# A Nanobody Against an Archaeal CoA Binding Domain

A lysine on one helix of the target, a CoA binding domain protein from Archaea, stood at the centre of the site, surrounded by aromatic and polar side chains of the starting nanobody. All structures and binding effects described here were computed, not measured.

Target sequence: MNIAIIGASIDRERMSNKAVRAYLSKGYTVFPVNPNYEKVEGLKTYKALSDIKEKIDIISVYVNPDIGIKIANEIISKKPVKVYLNPGSERDDIVKKLENNHINVLQTCSIRAIGIDPDKM

Starting nanobody: QVQLQESGGGLVQAGGSLRLSCKASGISVEDNVMTWYRQAPGKERELVALIFIDGNTYTVDSVKGRFTISRDNVQNTVYLEMNNLKPEDTAVYYCNAFDLRTYRDYWGQGTQVTVSS

The two are predicted to dock like this:
Amino acid sequence: MNIAIIGASIDRERMSNKAVRAYLSKGYTVFPVNPNYEKVEGLKTYKALSDIKEKIDIISVYVNPDIGIKIANEIISKKPVKVYLNPGSERDDIVKKLENNHINVLQTCSIRAIGIDPDKM
Amino acid sequence: QVQLQESGGGLVQAGGSLRLSCKASGISVEDNVMTWYRQAPGKERELVALIFIDGNTYTVDSVKGRFTISRDNVQNTVYLEMNNLKPEDTAVYYCNAFDLRTYRDYWGQGTQVTVSS
Repeated sequence: MNIAIIGASIDRERMSNKAVRAYLSKGYTVFPVNPNYEKVEGLKTYKALSDIKEKIDIISVYVNPDIGIKIANEIISKKPVKVYLNPGSERDDIVKKLENNHINVLQTCSIRAIGIDPDKM
Repeated sequence: QVQLQESGGGLVQAGGSLRLSCKASGISVEDNVMTWYRQAPGKERELVALIFIDGNTYTVDSVKGRFTISRDNVQNTVYLEMNNLKPEDTAVYYCNAFDLRTYRDYWGQGTQVTVSS
């Protein structure tokens, strides 16, 4: 399973970094997306979602909603099975845009969704 | 460097129309996600409409059918056509450009739109 983590951080106290580590621990192939970094947790990090050539099954969003709405078409183009809008990234316009394009949207913590307590990462 | 210059604001009676313009320099409007925001006094800045790189648009429900975003790639300009204006549309309107490669925002200075009843 391939997961893209949008807004992945090098700061290990950030939830977006914990998500990279949590999904790696569960055997996912992780694609960090953040234009500010070359690598996150030793992984090649992509400047934009559209730079990832591989099929992406899951997208987990950690960017603020003003960024989220602007990248919505890139999310849709990847045709993921589901999108997590983590706390702080949720907004009704984003949900509506994605759902109107047949994307399964979950407004929840993507780390807890795979049975991991983010406080223990 | 990058500059966004809004124009076309002003005072208009309810039911009237305005066309806002946002002239860009230092970037191309066709290479950025271009957005109109507005901010009424004492309120948070809110998204009104945007145009994606592929030309598809999104408009919030409160102005859908009344406001239309468009761009002219030759003039490097983004427009907001505002019809059937209401007093609640009174705000400073801001042009924004978003670079998908850097996640950097560029903002204009804003133009005042005032709708009298």

Residues were numbered sequentially along each chain, without an antibody numbering scheme. The central lysine was target Lys70. Binder Val33, Phe52 and Phe98 lay against it, Tyr37 and Asn96 hydrogen-bonded to it, and Asp105 paired with its charge. On one side, the binder's CDR3 loop covered target Pro35, Ile67 and Ile71. On the other, CDR2 faced target Asn73, Asp93 and Lys97.

Each mutant was made from the best design so far and compared with it. Replacements were carried forward only when predicted binding improved.

## CDR3 and its CDR1 neighbours

Predicted binding with R101E worsened. Binder Arg101, in CDR3, had formed a salt bridge with target Asp51, whereas glutamate only grazed Asp51 and Lys47. Binder Tyr103 also shifted from target Ile67 toward Ala48 and Leu49. Exchanging an attractive pair for two like charges probably accounted for the loss.

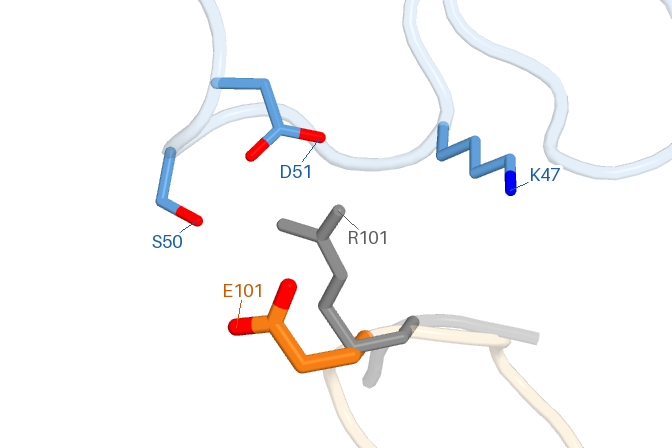
R101E near target Lys47, Ser50 and Asp51, with the old side chain gray, the new one orange and target residues blue. Here and below, any dashes link polar atoms that lie close in one sampled model; some don't hold up in repeat predictions, and the text doesn't count them.

Judged against the best design so far, the T35I/L100F mutant's modelled hold on the target was far looser. Binder Thr35, in CDR1, had just reached target Lys70, while Leu100, in CDR3, had rested against Ile71 and Glu74. The mutant could not be placed reliably on the target. Both replacements added bulk and may have crowded the helix, but their effects could not be separated.

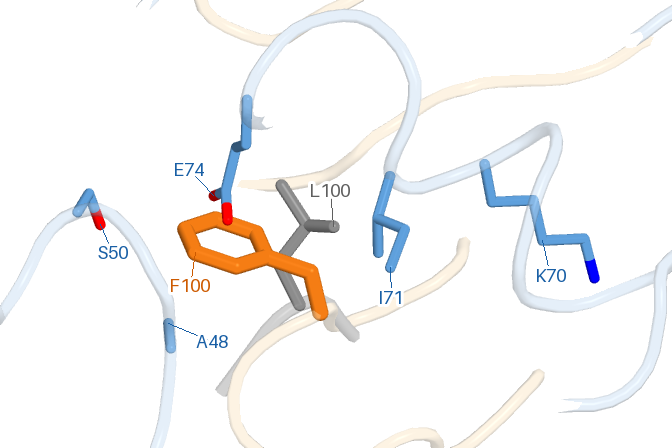
L100F beside target Lys70, Ile71 and Glu74.

After Y103V, the computed affinity for the target was much lower. Binder Tyr103 had spread its ring across target Pro35, Ile67 and Ile71, and with valine no dependable binding arrangement emerged. A short, branched side chain was probably unable to span this nonpolar patch, despite being hydrophobic itself.

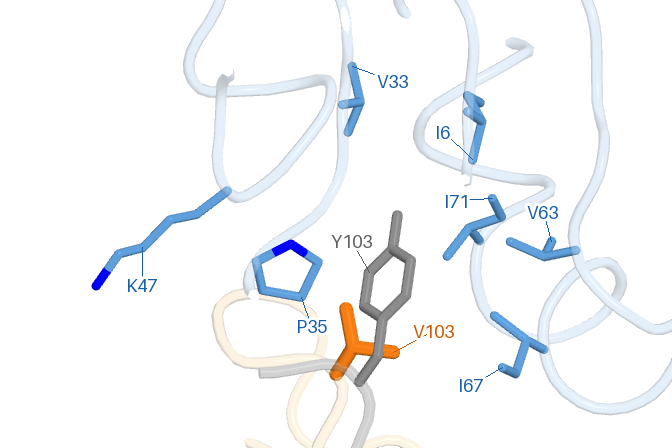
Y103V among target residues including Pro35, Ile67 and Ile71.

Incorporating V33E/L100S was predicted to reduce affinity sharply. Binder Val33, in CDR1, had leaned on target Lys70, and Leu100 on Ile71 and Glu74. The mutant's position was too uncertain to assign new contacts. Although glutamate can pair with a lysine's charged tip, it is a poor partner for the hydrocarbon stem, and serine offers little of leucine's nonpolar surface. Either replacement could have been responsible.

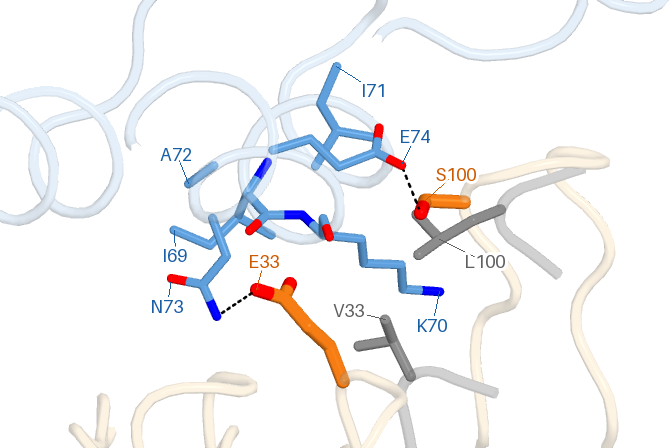
V33E/L100S along the target stretch from Ile69 to Glu74.

After F98Y/L100F, the binder was expected to bind far more loosely. In CDR3, Phe98 had covered target Ile67 and Lys70, next to the contact between binder Leu100 and target Ile71. No trustworthy complex was obtained for the mutant. L100F had now appeared in two large losses, suggesting a poor fit, although the added hydroxyl at position 98 could also have been costly.

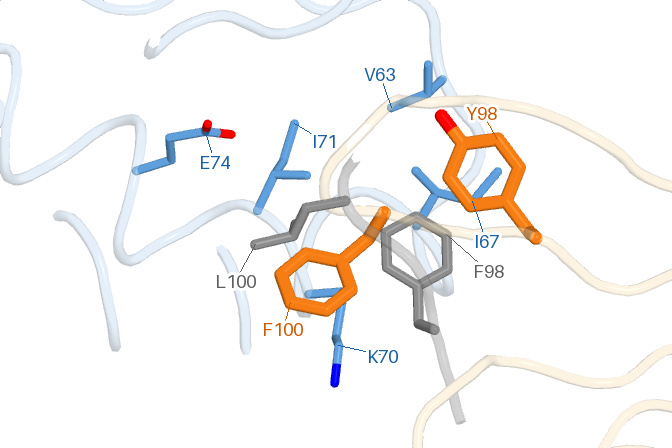
F98Y/L100F near target Ile67, Lys70, Ile71 and Glu74.

Modelled binding with R101I weakened. Isoleucine gave up the salt bridge to target Asp51 and only brushed that residue, Lys47 and Ala48. Among other shifts, binder Asp61 lost its bridge to target Lys96. Since a neutral replacement also fell short, charge repulsion was unlikely to be the whole explanation for R101E. The arginine's ion pair appeared useful in this design.

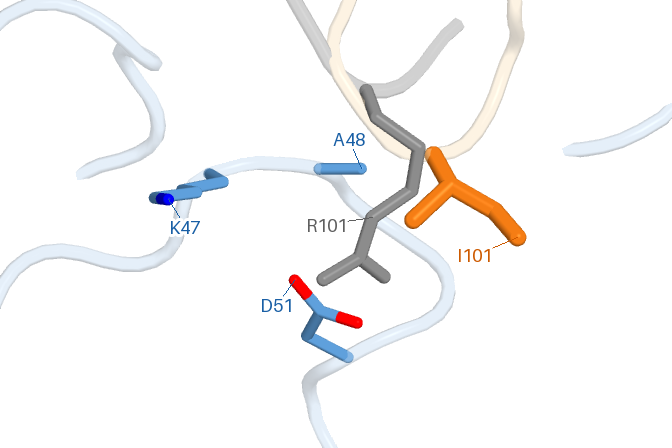
R101I beside target Lys47, Ala48 and Asp51.

## The nonpolar flanks of Lys70

Compared with the best design so far, the F52D mutant had a looser predicted hold. Binder Phe52, in CDR2, had lain against target Lys70, Asn73 and Lys97. Aspartate made only a hydrogen bond to Asn73, forming no salt bridge with either lysine. That bond apparently did not repay the loss of the ring's broad contact.

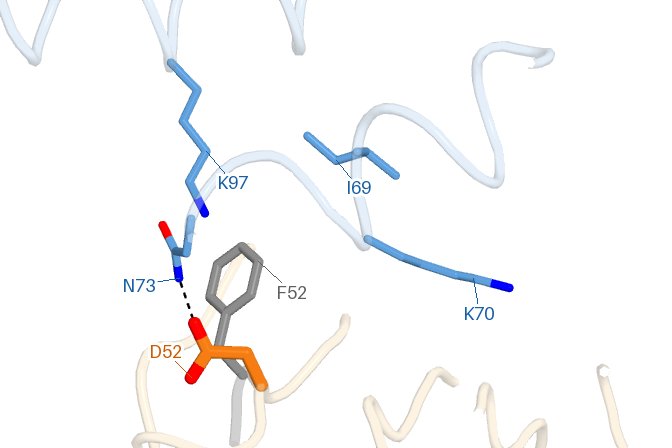
F52D with target Ile69, Lys70, Asn73 and Lys97.

After Y103R, the predicted affinity was lower. Arginine at this CDR3 position preserved the contact with target Pro35 but lost those with Ile67 and Ile71. The penalty was smaller than with valine, perhaps because arginine's long stem could still cover part of the patch.

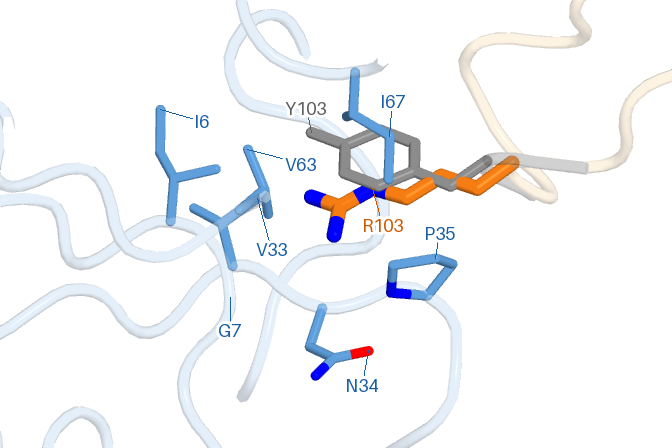
Y103R near target Pro35, Val63 and Ile67.

Incorporating F52V greatly reduced the computed affinity. Without the binder's ring against target Lys70, Asn73 and Lys97, the complex had no well-defined geometry. Hydrophobic character alone seemed insufficient here. Valine may have fared worse than aspartate because it supplied neither the ring's reach nor a compensating hydrogen bond.

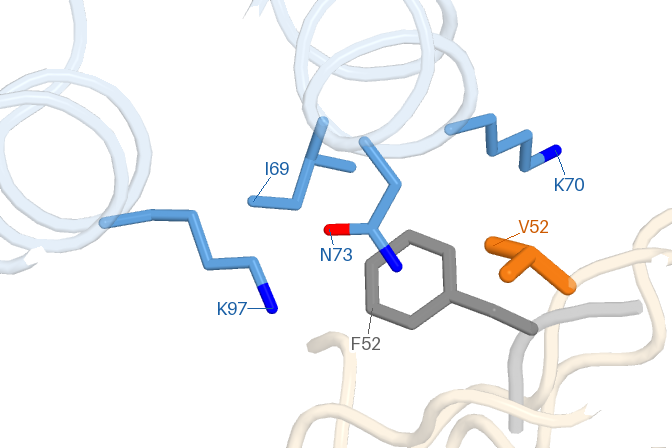
F52V with target Ile69, Lys70, Asn73 and Lys97.

After L50T, the binder was predicted to bind much more loosely. Binder Leu50, in CDR2, had made only glancing contact with target Ile69, yet the mutant could not be positioned with confidence. So small a contact did not explain the result. Leucine may have supported neighbouring binder side chains in a way that the smaller, polar threonine could not.

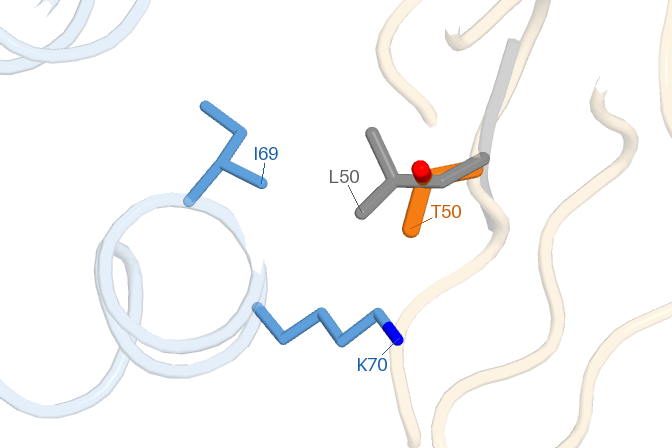
L50T beside target Ile69 and Lys70.

## The outer edges at CDR2 and CDR3

Predicted binding with N56E improved. Binder Asn56, in CDR2, had scarcely reached target Asn73, whereas glutamate formed a salt bridge with Lys97. Binder Tyr37 and Leu47 gained contacts with target Asp66, and binder Tyr58 gained a hydrogen bond to Asp93. Some contacts lapsed, including the bridge from binder Asp61 to target Lys96. Unlike F52D, this replacement brought an acid to Lys97 while keeping the ring against it, which plausibly explained the gain. N56E was carried forward.

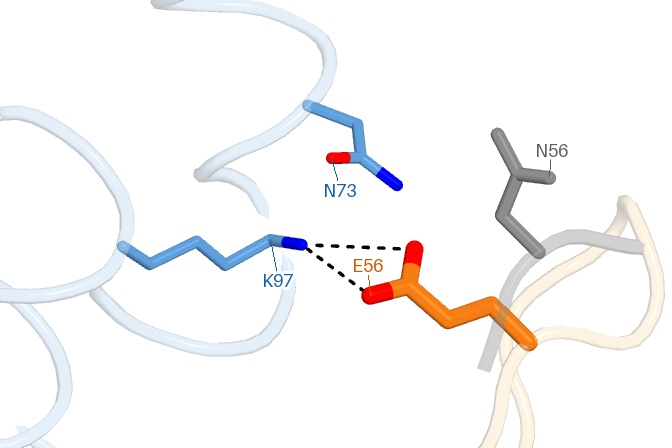
N56E with target Asn73 and Lys97.

Judged against this new best design, the T102E/Y103E mutant's computed hold was far looser. In CDR3, Thr102 had only skimmed the target, and its replacement gained a salt bridge with Lys47. Binder Tyr103 had by now settled against target Pro35, Ala48 and Ile71, with a hydrogen bond to the Leu49 backbone. Glu103 touched only Pro35 and Ile67, and binder Phe98 also lost Ile71. Placing a charge on the nonpolar patch probably outweighed the new ion pair.

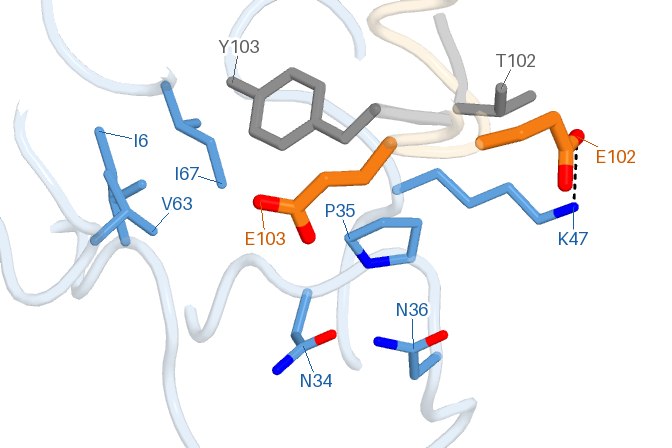
T102E/Y103E near target Pro35, Lys47 and Ile67.

After Y58H, the modelled affinity was higher. Like the tyrosine before it, histidine at this CDR2 position rested against target Asp93 and hydrogen-bonded to it. The contacts therefore did not explain the gain, although a smaller ring with a donor nitrogen may have suited the carboxylate better. Y58H joined N56E in the best design so far.

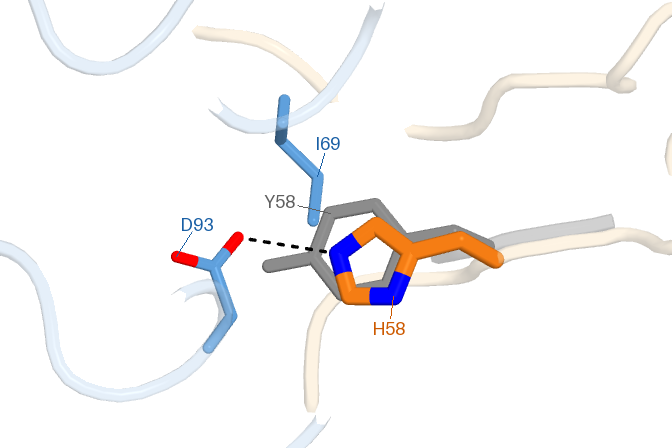
Y58H with target Ile69 and Asp93.

Incorporating T35Q/Y103I was predicted to reduce affinity severely. Binder Thr35 had lain at the fringe of target Lys70, while Tyr103 had covered the target's Val33, Pro35, Ala48 and Ile71. The mutant yielded no reliable placement. The loss agreed with the earlier removals of the tyrosine ring, though the longer glutamine at position 35 may have contributed.

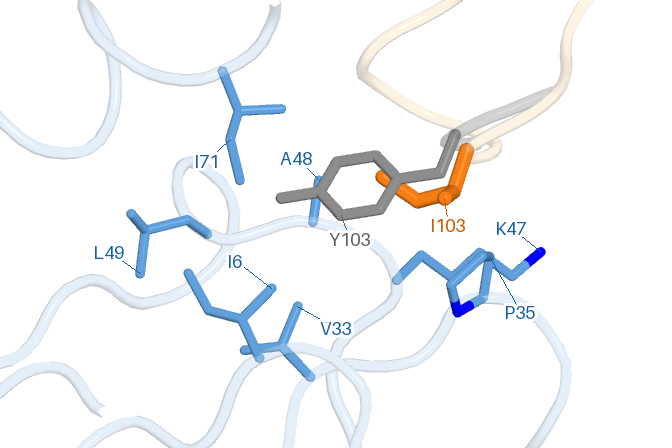
Y103I, with the mutant laid onto the earlier design's pose, near target Pro35, Ala48, Leu49 and Ile71.

## The central helix and its surroundings

After I53T/D105E, the binder was expected to bind more tightly. Position 53, in CDR2, had no consistent target contact with either side chain. In CDR3, Glu105 kept the salt bridge that aspartate had made with target Lys70, and binder Thr35 now pressed against that lysine too. Glutamate's extra methylene may have eased the pairing, but an indirect effect of Thr53 could not be excluded. Both replacements were kept.

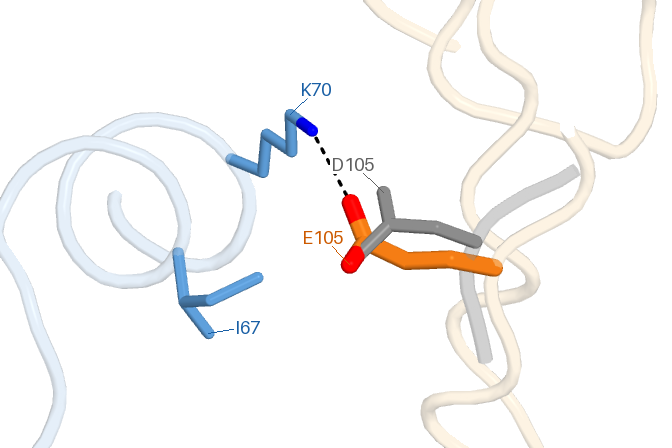
D105E beside target Ile67 and Lys70.

Computed binding with L50M/F52H worsened greatly. Binder Leu50 had by this stage come to rest on target Ile69, and methionine extended that contact to Lys70. Histidine at position 52, however, met Asn73 in place of Lys70 and Lys97, and binder Thr35 drew away from Lys70. Loss of the phenylalanine was a plausible cause, given the single mutants there, but the methionine was never tested alone.

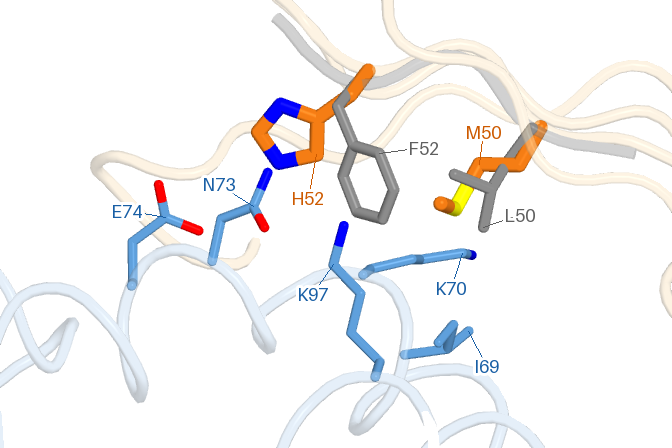
L50M/F52H near target Ile69, Lys70, Asn73 and Lys97.

Against the best design so far, the D54N/R101L mutant's predicted hold was about the same. Binder position 54, in CDR2, only grazed target Asn73 before and after. Arg101 no longer formed its salt bridge with target Asp51 in this background, and leucine made similarly faint contacts. Arginine thus probably had less to lose than in the starting design, although the two replacements might have offset each other. Neither was kept.

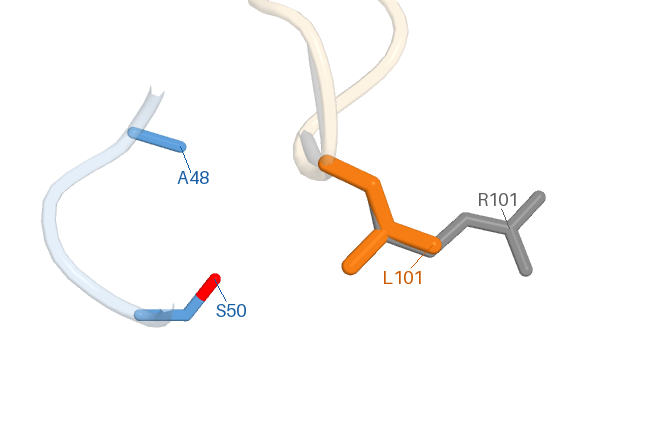
R101L beside target Ala48 and Ser50.

## The interface as a whole

The best design overall was I53T/N56E/Y58H/D105E. It was predicted to bind far better than the starting nanobody, and its interface was modelled with confidence.

Final nanobody: QVQLQESGGGLVQAGGSLRLSCKASGISVEDNVMTWYRQAPGKERELVALIFTDGETHTVDSVKGRFTISRDNVQNTVYLEMNNLKPEDTAVYYCNAFDLRTYREYWGQGTQVTVSS

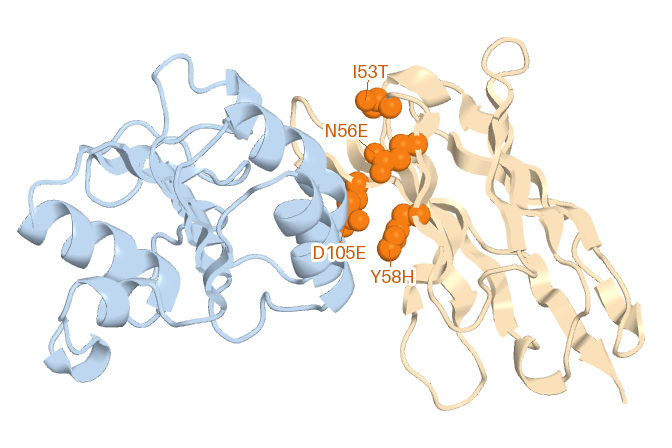
The final complex, with the target pale blue, the binder pale orange and the side chains that differ from the start as orange spheres.

The predictions favored a binder that matched both parts of target Lys70. Binder Val33, Thr35, Phe52 and Phe98 provided surface for the long side chain to lie against, while Tyr37, Asn96 and Glu105 provided hydrogen bonds and an opposite charge. Leu47, Leu50 and Leu100 added nonpolar contacts along the same helix.

Large aromatic side chains were preferred on both flanks: phenylalanine at binder position 52, against target Lys70 and Lys97, and tyrosine at 103, against Pro35, Ala48 and Ile71. At the CDR2 edge, the predictions favored glutamate at 56 for target Lys97 and histidine at 58 for Asp93. Glutamate at 105 was favored together with threonine at 53, while arginine at 101 seemed valuable only where it reached target Asp51.

The predictions argued against small or charged replacements for the two flanking rings, and against threonine at 50. Mutants altering binder positions 33, 35, 98 or 100 also fared badly, although these were tested only in pairs. Overall, predicted binding was best when the nonpolar contacts were preserved and the polar partners around them were adjusted.